Client: A glutamate in one loop of my target sits ringed by binder side chains. The target is a DUF6894 domain-containing protein from Hyphomicrobiales, possibly a single domain of it: MPRYFLHIRDRDGFTEDAEGAEFEGLAQAVAAAIVGARDILAEQIEEGRPLDGDRIEICDEGGALVETVRFADIVEIKPSFRRY

The starting design is a 92-residue minibinder: EEESELERLIRERLIARLEELLKRAKEAGDEDLIEVVEEILWYLRQGDDVEEAIKRIKREYRHNPKFRFGVFKIVVAYVVEKARVEAEEEEE

Computed backbone of the complex, before any changes:
């Protein structure tokens, strides 16, 4: 199973994922990162912190950046139906 | 408390995944990650409900940037193993 490293970049700097994790593929790593990022985002909202370019940088074992999950992109604004 | 076989399988797989994570964290000297992972493993090995164990960890370390990454890694591990177990059930 491929290993990906889910680094976090935010206003506090860069948090290296030294261990990485095994996933069935990049799509699974991205899906899991999105769910984890939503928890961090919820905390930032409670703290009154802005969405300030925070992101997860997904790297492979060779250190190549293969995907970026931006916190701003995972904020799903449901259609106007949410305001019923 | 009554627990489904699905929930028991998720706990067993999550424990195994977190034990591998703990091994790697020790090899890397990632002490903050070690602390969070060891604590949730204590809850899970006692047979605690997985969702409640994760909620407890989130509450305990809430708003503490020192442990935010460790909590993130635990959530990622849970998401992966839950999805795998659920996908296996749906294929039958």
């Amino acid at each position: 199973m491929p290993r990906y490293f889910l680094h976090i970049r935010d206003r506090d700097g860069f948090t290296e994922d030294a261990e990485g994790a095994e996933f069935e593929g990049l799509a699974q790593a991205v899906a899991a990162a999105i769910v984890g990022a939503r928890d961090i985002l919820a905390e930032q909202i409670e703290e009154g912190r802005p969405l300030d370019g925070d992101r997860i940088e997904i790297c492979d074992e060779g250190g190549a950046l293969v995907e970026t999950v931006r916190f701003a992109d995972i904020v799903e604004i449901k259609p106007s139906f949410r305001r019923y | 408390e009554e627990e489904s076989e699905l929930e028991r399988l998720i706990r067993e797989r999550l424990i195994a995944r977190l034990e591998e994570l703990l091994k790697r964290a020790k090899e890397a000297g990632d002490e903050d990650l070690i602390e969070v992972v060891e604590e949730i493993l204590w809850y899970l090995r006692q047979g605690d409900d997985v969702e409640e164990a994760i909620k407890r960890i989130k509450r305990e370390y809430r708003h503490n940037p020192k442990f935010r990454f460790g909590v993130f890694k635990i959530v990622v591990a849970y998401v992966v193993e839950k999805a795998r177990v659920e996908a296996e059930e749906e294929e039958e």

Consultant: That is the target's Glu19, which faces the binder's first two helices. Binder helix 4 lies along a hydrophobic patch bordered by acidic residues. Every structure and binding effect we discuss is computed rather than measured.

Client: The first step is the binder swap L33N. Should I expect weaker binding than with the starting design?

Consultant: No, comparable binding is predicted. Leu33, in binder helix 2, rests against target Glu19, whereas asparagine hydrogen-bonds to it, and binder Lys73 gains a salt bridge there too. Trading packing for polar contacts seems to come out even, so the start remains the working design, our best so far.

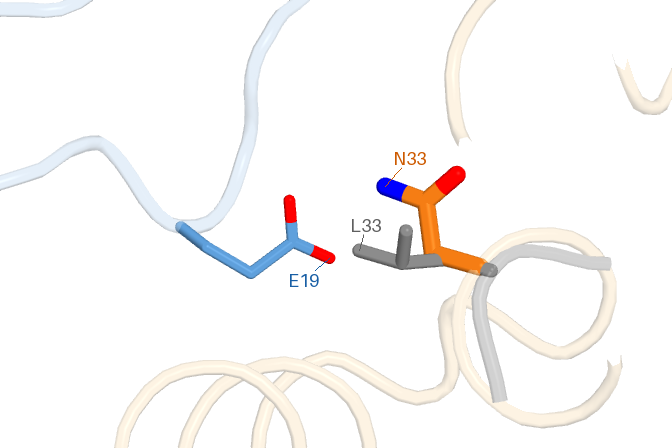
L33N beside target Glu19, with the old side chain gray, the new one orange and target residues blue. In every panel, a dashed line is a polar contact in that particular model; the text goes by what most predictions agree on, which may be fewer bonds.

Client: Is the binder improved by V75L?

Consultant: It appears not; predicted binding holds level. Val75 in binder helix 4 only grazes target Val35, Gly36 and Asp39. The longer leucine settles against Asp39, but a hydrocarbon probably gains little beside a carboxylate. Valine stays.

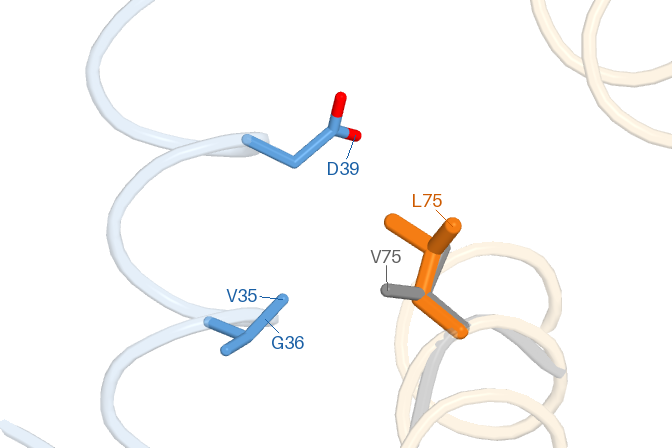
V75L near target Val35, Gly36 and Asp39.

Client: Compared with the working design, does F72R bind better?

Consultant: No, predicted binding declines sharply. Phe72 in binder helix 4 nestles among target Leu6, Ile8, Gly36, Ile40 and Ile56. With arginine, no reliable bound arrangement emerges, plausibly because burying a charge in that greasy pocket is costly. Phenylalanine stays.

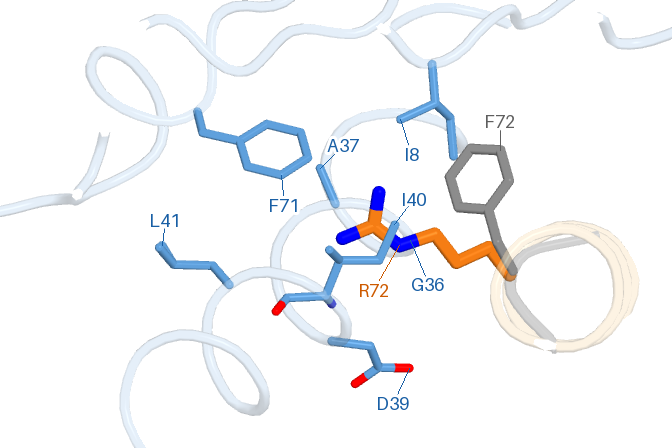
F72R laid onto the earlier design's pose, near target Ile8, Gly36, Asp39 and Ile40.

Client: Would you anticipate weaker binding from K58P?

Consultant: Yes, weaker binding is predicted. Lys58 in binder helix 3 forms a salt bridge with target Asp39, while proline makes no lasting contact. Lacking a backbone amide hydrogen, proline may also disturb the helix. The swap is dropped.

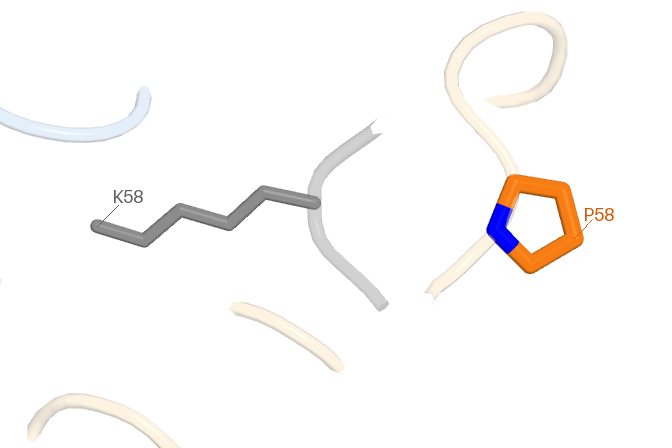
K58P, with the old binder laid onto the new pose and no target residue close enough to draw.

Client: Does L21Y improve the binder?

Consultant: It appears not; modelled binding is far worse. Leu21 in binder helix 1 leans on target Glu19, but tyrosine merely brushes target Ala21, and binder Lys73 stops packing against target Asp17. The ring may be too bulky here, so leucine remains.

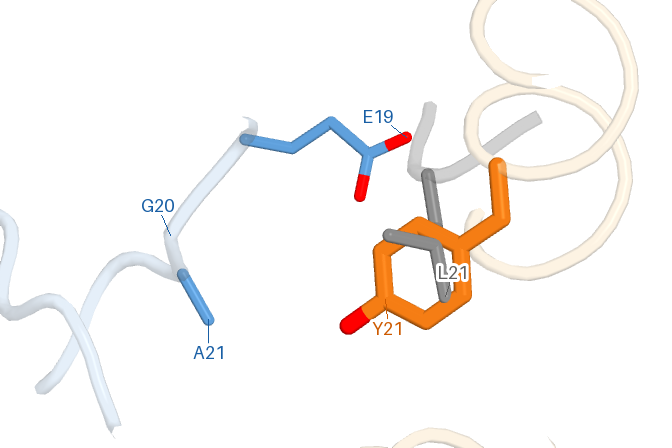
L21Y beside target Glu19, Gly20 and Ala21.

Client: Against the working design, does A28K bind better?

Consultant: Yes, predicted binding improves. Ala28 in binder helix 1 hardly reaches target Ala18 and Glu19. Lysine lies against Ala18, and binder Arg24 gains a hydrogen bond to the Glu19 backbone. Extra reach and a positive charge probably suit this acidic loop. A28K joins the working design.

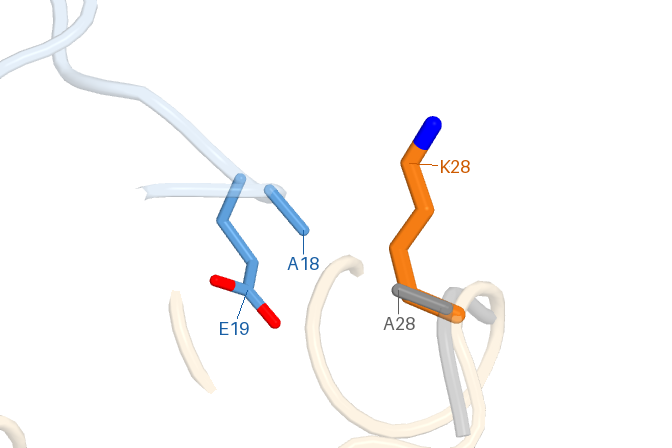
A28K beside target Ala18 and Glu19.

Client: Should I expect A25V, F69L, K73E and V76L together to weaken binding?

Consultant: Yes, much weaker binding is expected, with no dependable placement on the target. Binder Ala25 originally touches target Glu19. In helix 4, Phe69 covers target Ile8, Thr15 and Asp17, Val76 meets target Leu6, Phe23 and Ala32, and Lys73 pairs with target Asp17. Reversing that lysine's charge is a plausible culprit, but this step cannot separate the swaps. None is kept.

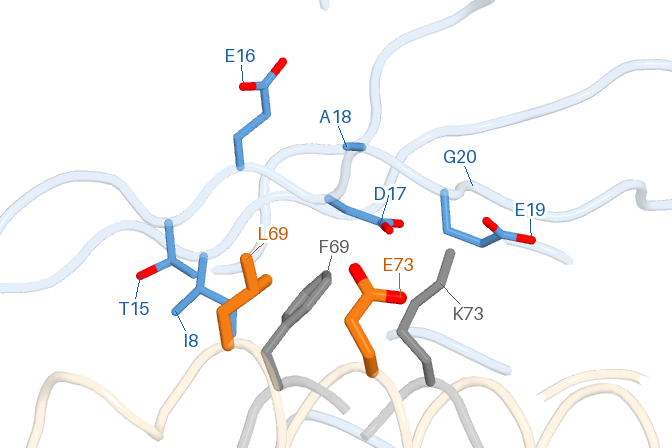
F69L and K73E near target Ile8, Thr15, Asp17 and Gly20.

Client: Is the binder improved by D30N, R68K, F69M and R84E?

Consultant: It appears so, by prediction. In a binder loop, Asn30 replaces a like-charge encounter with target Glu19 by a hydrogen bond. In helix 4, Arg68 meets target Ile40, Glu43 and Glu47, whereas Lys68 lies on target Ile8 and forms salt bridges with Asp10 and Asp12. Binder Met69 keeps the phenylalanine's partners. Binder position 84 leaves target Met1 and hydrogen-bonds to Gln28, though close to the like charge of Glu24.

Meanwhile, binder Arg62 and His63 lose their bonds to target Glu46. No single swap can take the credit, and all four carry forward.

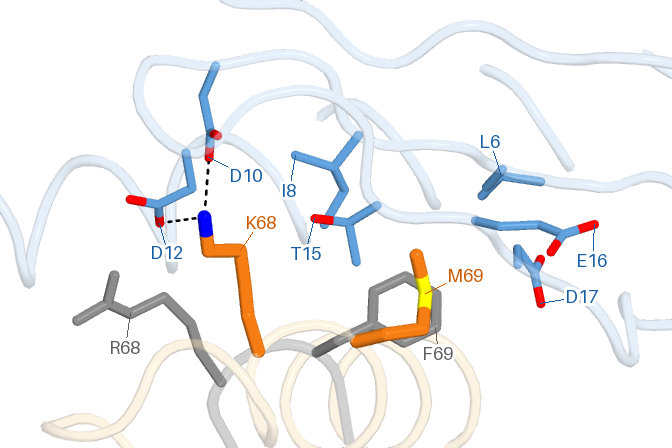
F69M and R68K near target Ile8, Asp10, Asp12, Thr15 and Asp17.

Client: Does the version with A25D and E84N bind better than this working design?

Consultant: No, computed binding declines. Binder Asn84 keeps the hydrogen bond to target Gln28. In helix 1, however, Asp25 puts a negative charge where alanine touched target Glu19, and binder Leu33 loses contact with that glutamate. Repulsion is the likelier cause, though it is not isolated. Both swaps are dropped.

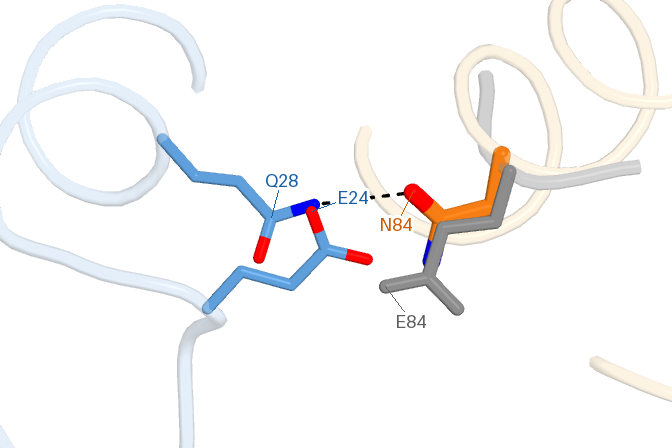
E84N beside target Glu24 and Gln28.

Client: Would you anticipate weaker binding with R17Y, A25V, K68R and E84I?

Consultant: Yes, the prediction is far weaker. Tyr17 in binder helix 1 gives up a hydrogen bond to the target's Glu22 backbone, and binder Ile84 loses the one to target Gln28. Binder Val25 and Arg68 keep their partners, although the arginine nears the like-charged target Arg49. Elsewhere, binder Val76 and Val80 come off target Phe23, suggesting that helix 4 sits less well. The working design stands.

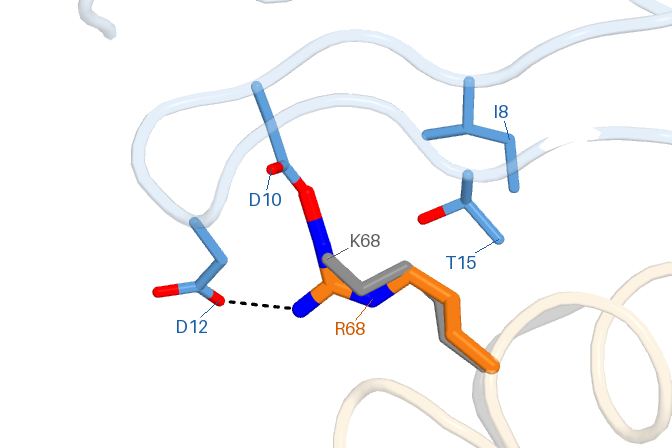
K68R near target Ile8, Asp10, Asp12 and Thr15.

Client: Does H63G help?

Consultant: It appears not; predicted binding is about the same. His63, in a binder loop, has no persistent contact by this stage. Glycine's backbone hydrogen-bonds to target Glu43, and binder Arg62 regains its salt bridge with target Glu46. Added flexibility may offset those gains. Histidine stays.

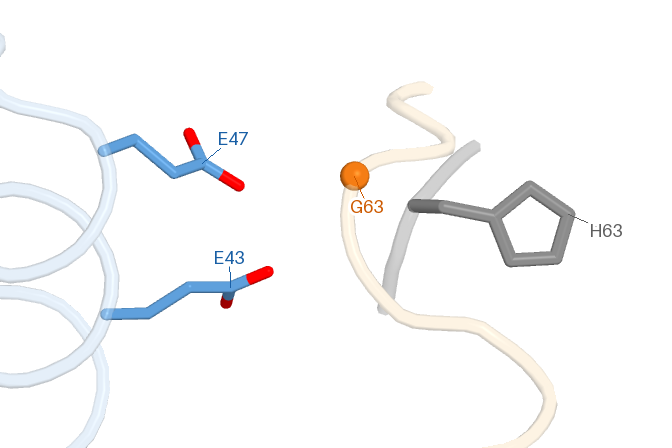
H63G near target Glu43 and Glu47.

Client: Compared with the working design, does R17T bind better?

Consultant: No, modelled binding is on a par. The shorter threonine loses binder Arg17's hydrogen bond to the target's Glu22 backbone and finds no replacement, so that bond seems dispensable. The swap is not kept.

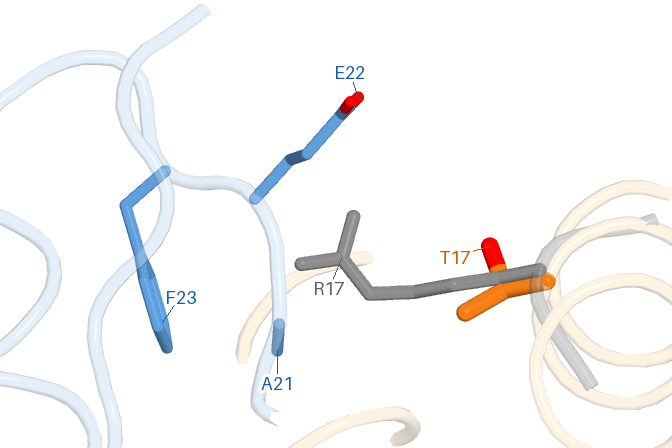
R17T near target Ala21, Glu22 and Phe23.

Client: Should I expect F72I to bind less well?

Consultant: Yes, far weaker binding is expected. Binder Ile72 touches target Ile8, Asp39 and Ile40, but misses Leu6, Gly36 and Ile56, which the ring reaches. Binder Val76 and Val80 also lose target Phe23. Taken with F72R, this suggests the pocket needs the ring's size and shape as well as its hydrophobicity. Phe72 stays.

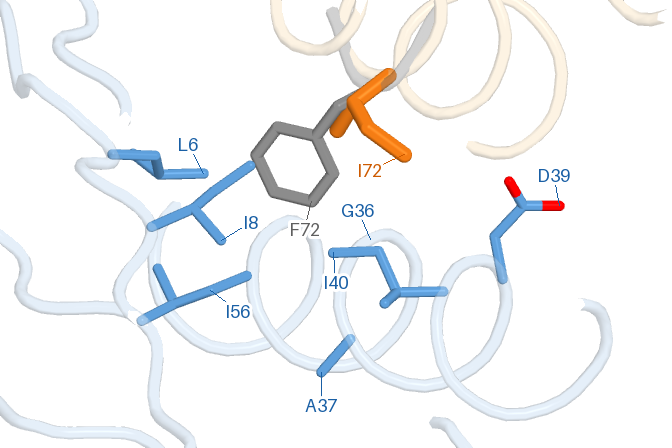
F72I among target Leu6, Ile8, Gly36, Asp39, Ile40 and Ile56.

Client: Is the binder improved by E1S with V79A?

Consultant: It appears so; predicted binding is better. The binder's first residue has no settled target contact either way, and Ala79 in helix 4 rests on target Val35 just as valine does. The contacts do not explain the gain or assign it to either swap. Both enter the working design.

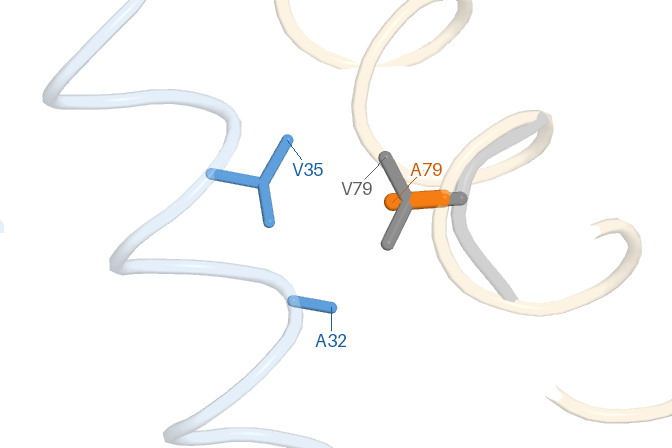
V79A beside target Ala32 and Val35.

Client: Against that design, do R24K, K28P, V75H and A79F improve binding?

Consultant: No, predicted binding declines. In binder helix 4, His75 adds a hydrogen bond to target Asp39, and Phe79 spreads over target Ala31, Ala32 and Val35. But in helix 1, Lys24 lacks arginine's bond to the target's Glu19 backbone, and Pro28 loses target Ala18 and Glu19. Binder Lys73 gains a salt bridge to Glu19 while losing its packing on target Asp17 and its bond to Gly20. Losses along that loop may outweigh the gains. None is kept.

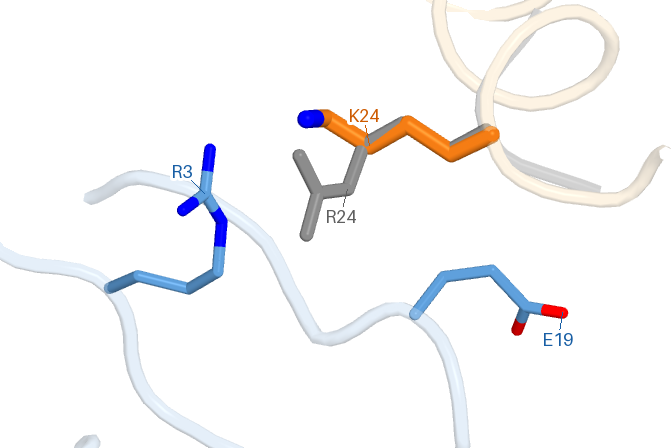
R24K beside target Arg3 and Glu19.

Client: Would you anticipate weaker binding from R24L with K73Q?

Consultant: No, similar binding is predicted. Binder Leu24 still touches target Glu19, shedding both the backbone bond and the like-charge approach to target Arg3. Binder Gln73 hydrogen-bonds to target Asp17, giving up the salt bridge and the bond to target Gly20. Relieved repulsion may balance lost attraction. The working design is unchanged.

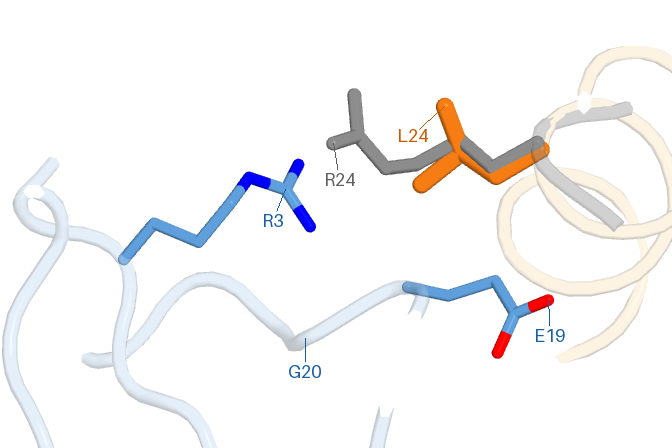
R24L near target Arg3, Glu19 and Gly20.

Client: Does A79S improve the binder?

Consultant: It appears not; computed binding hardly moves. Serine sits against target Val35 as alanine does, and its hydroxyl finds no steady partner on the target. Either small side chain seems acceptable, and alanine stays.

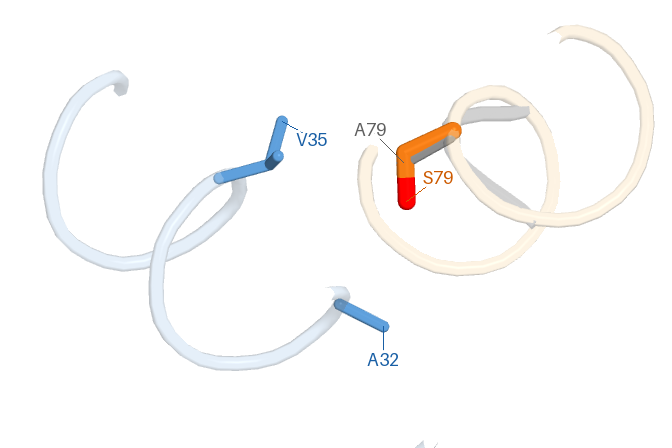
A79S beside target Ala32 and Val35.

Client: Compared with the working design, does K28S with M69L bind better?

Consultant: No, predicted binding is on a par. Binder Ser28 trades lysine's packing on target Ala18 and Glu19 for a hydrogen bond to Glu19. Binder Leu69 keeps target Thr15 and Asp17 but loses Ile8. A positive charge at position 28 thus seems optional, at least in this pairing. Neither swap is adopted.

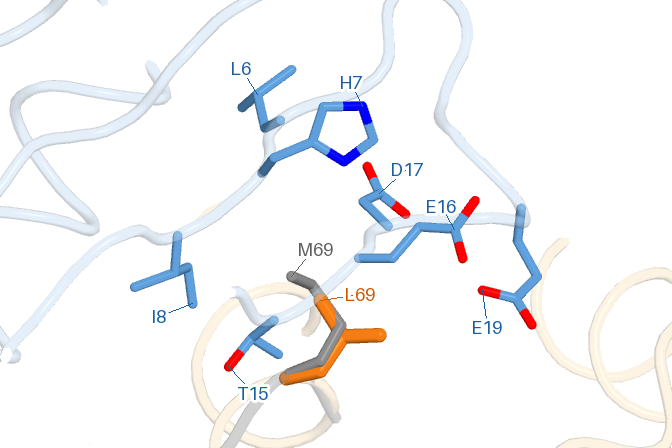
M69L near target Ile8, Thr15 and Asp17.

Client: Which design comes out best overall?

Consultant: The one carrying E1S, A28K, D30N, R68K, F69M, V79A and R84E. It is predicted to bind far better than the start, with a confidently modelled interface: SEESELERLIRERLIARLEELLKRAKEKGNEDLIEVVEEILWYLRQGDDVEEAIKRIKREYRHNPKFKMGVFKIVVAYAVEKAEVEAEEEEE

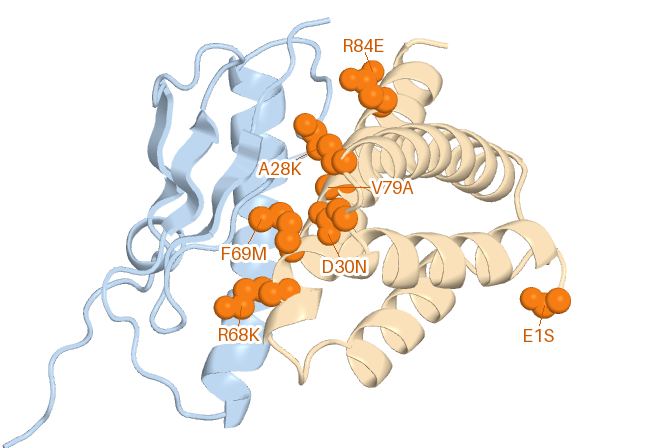
The final complex, with the target pale blue, the binder pale orange and side chains that differ from the start as orange spheres.

Client: So what does this target want from a binder?

Consultant: The predictions favor an interface built on binder helix 4, with Phe72 filling the hydrophobic pocket and Val76 and Val80 against target Phe23. Around that core, they favor a nonpolar side chain at binder position 69, a small one at 79 and a hydrogen-bonding one at 84, though that evidence comes largely from combined swaps. Binder lysines at 58, 68 and 73 answer the target's aspartates, with glutamine tolerated at 73 alongside R24L.

Around target Glu19, they favor binder Leu21 and Ala25, a neutral amide at 30, and a side chain at 28 that engages the loop. They disfavor acids facing that loop, tyrosine at 21, proline in the contacting helices, and giving up the ring at 72, even for the hydrophobic isoleucine.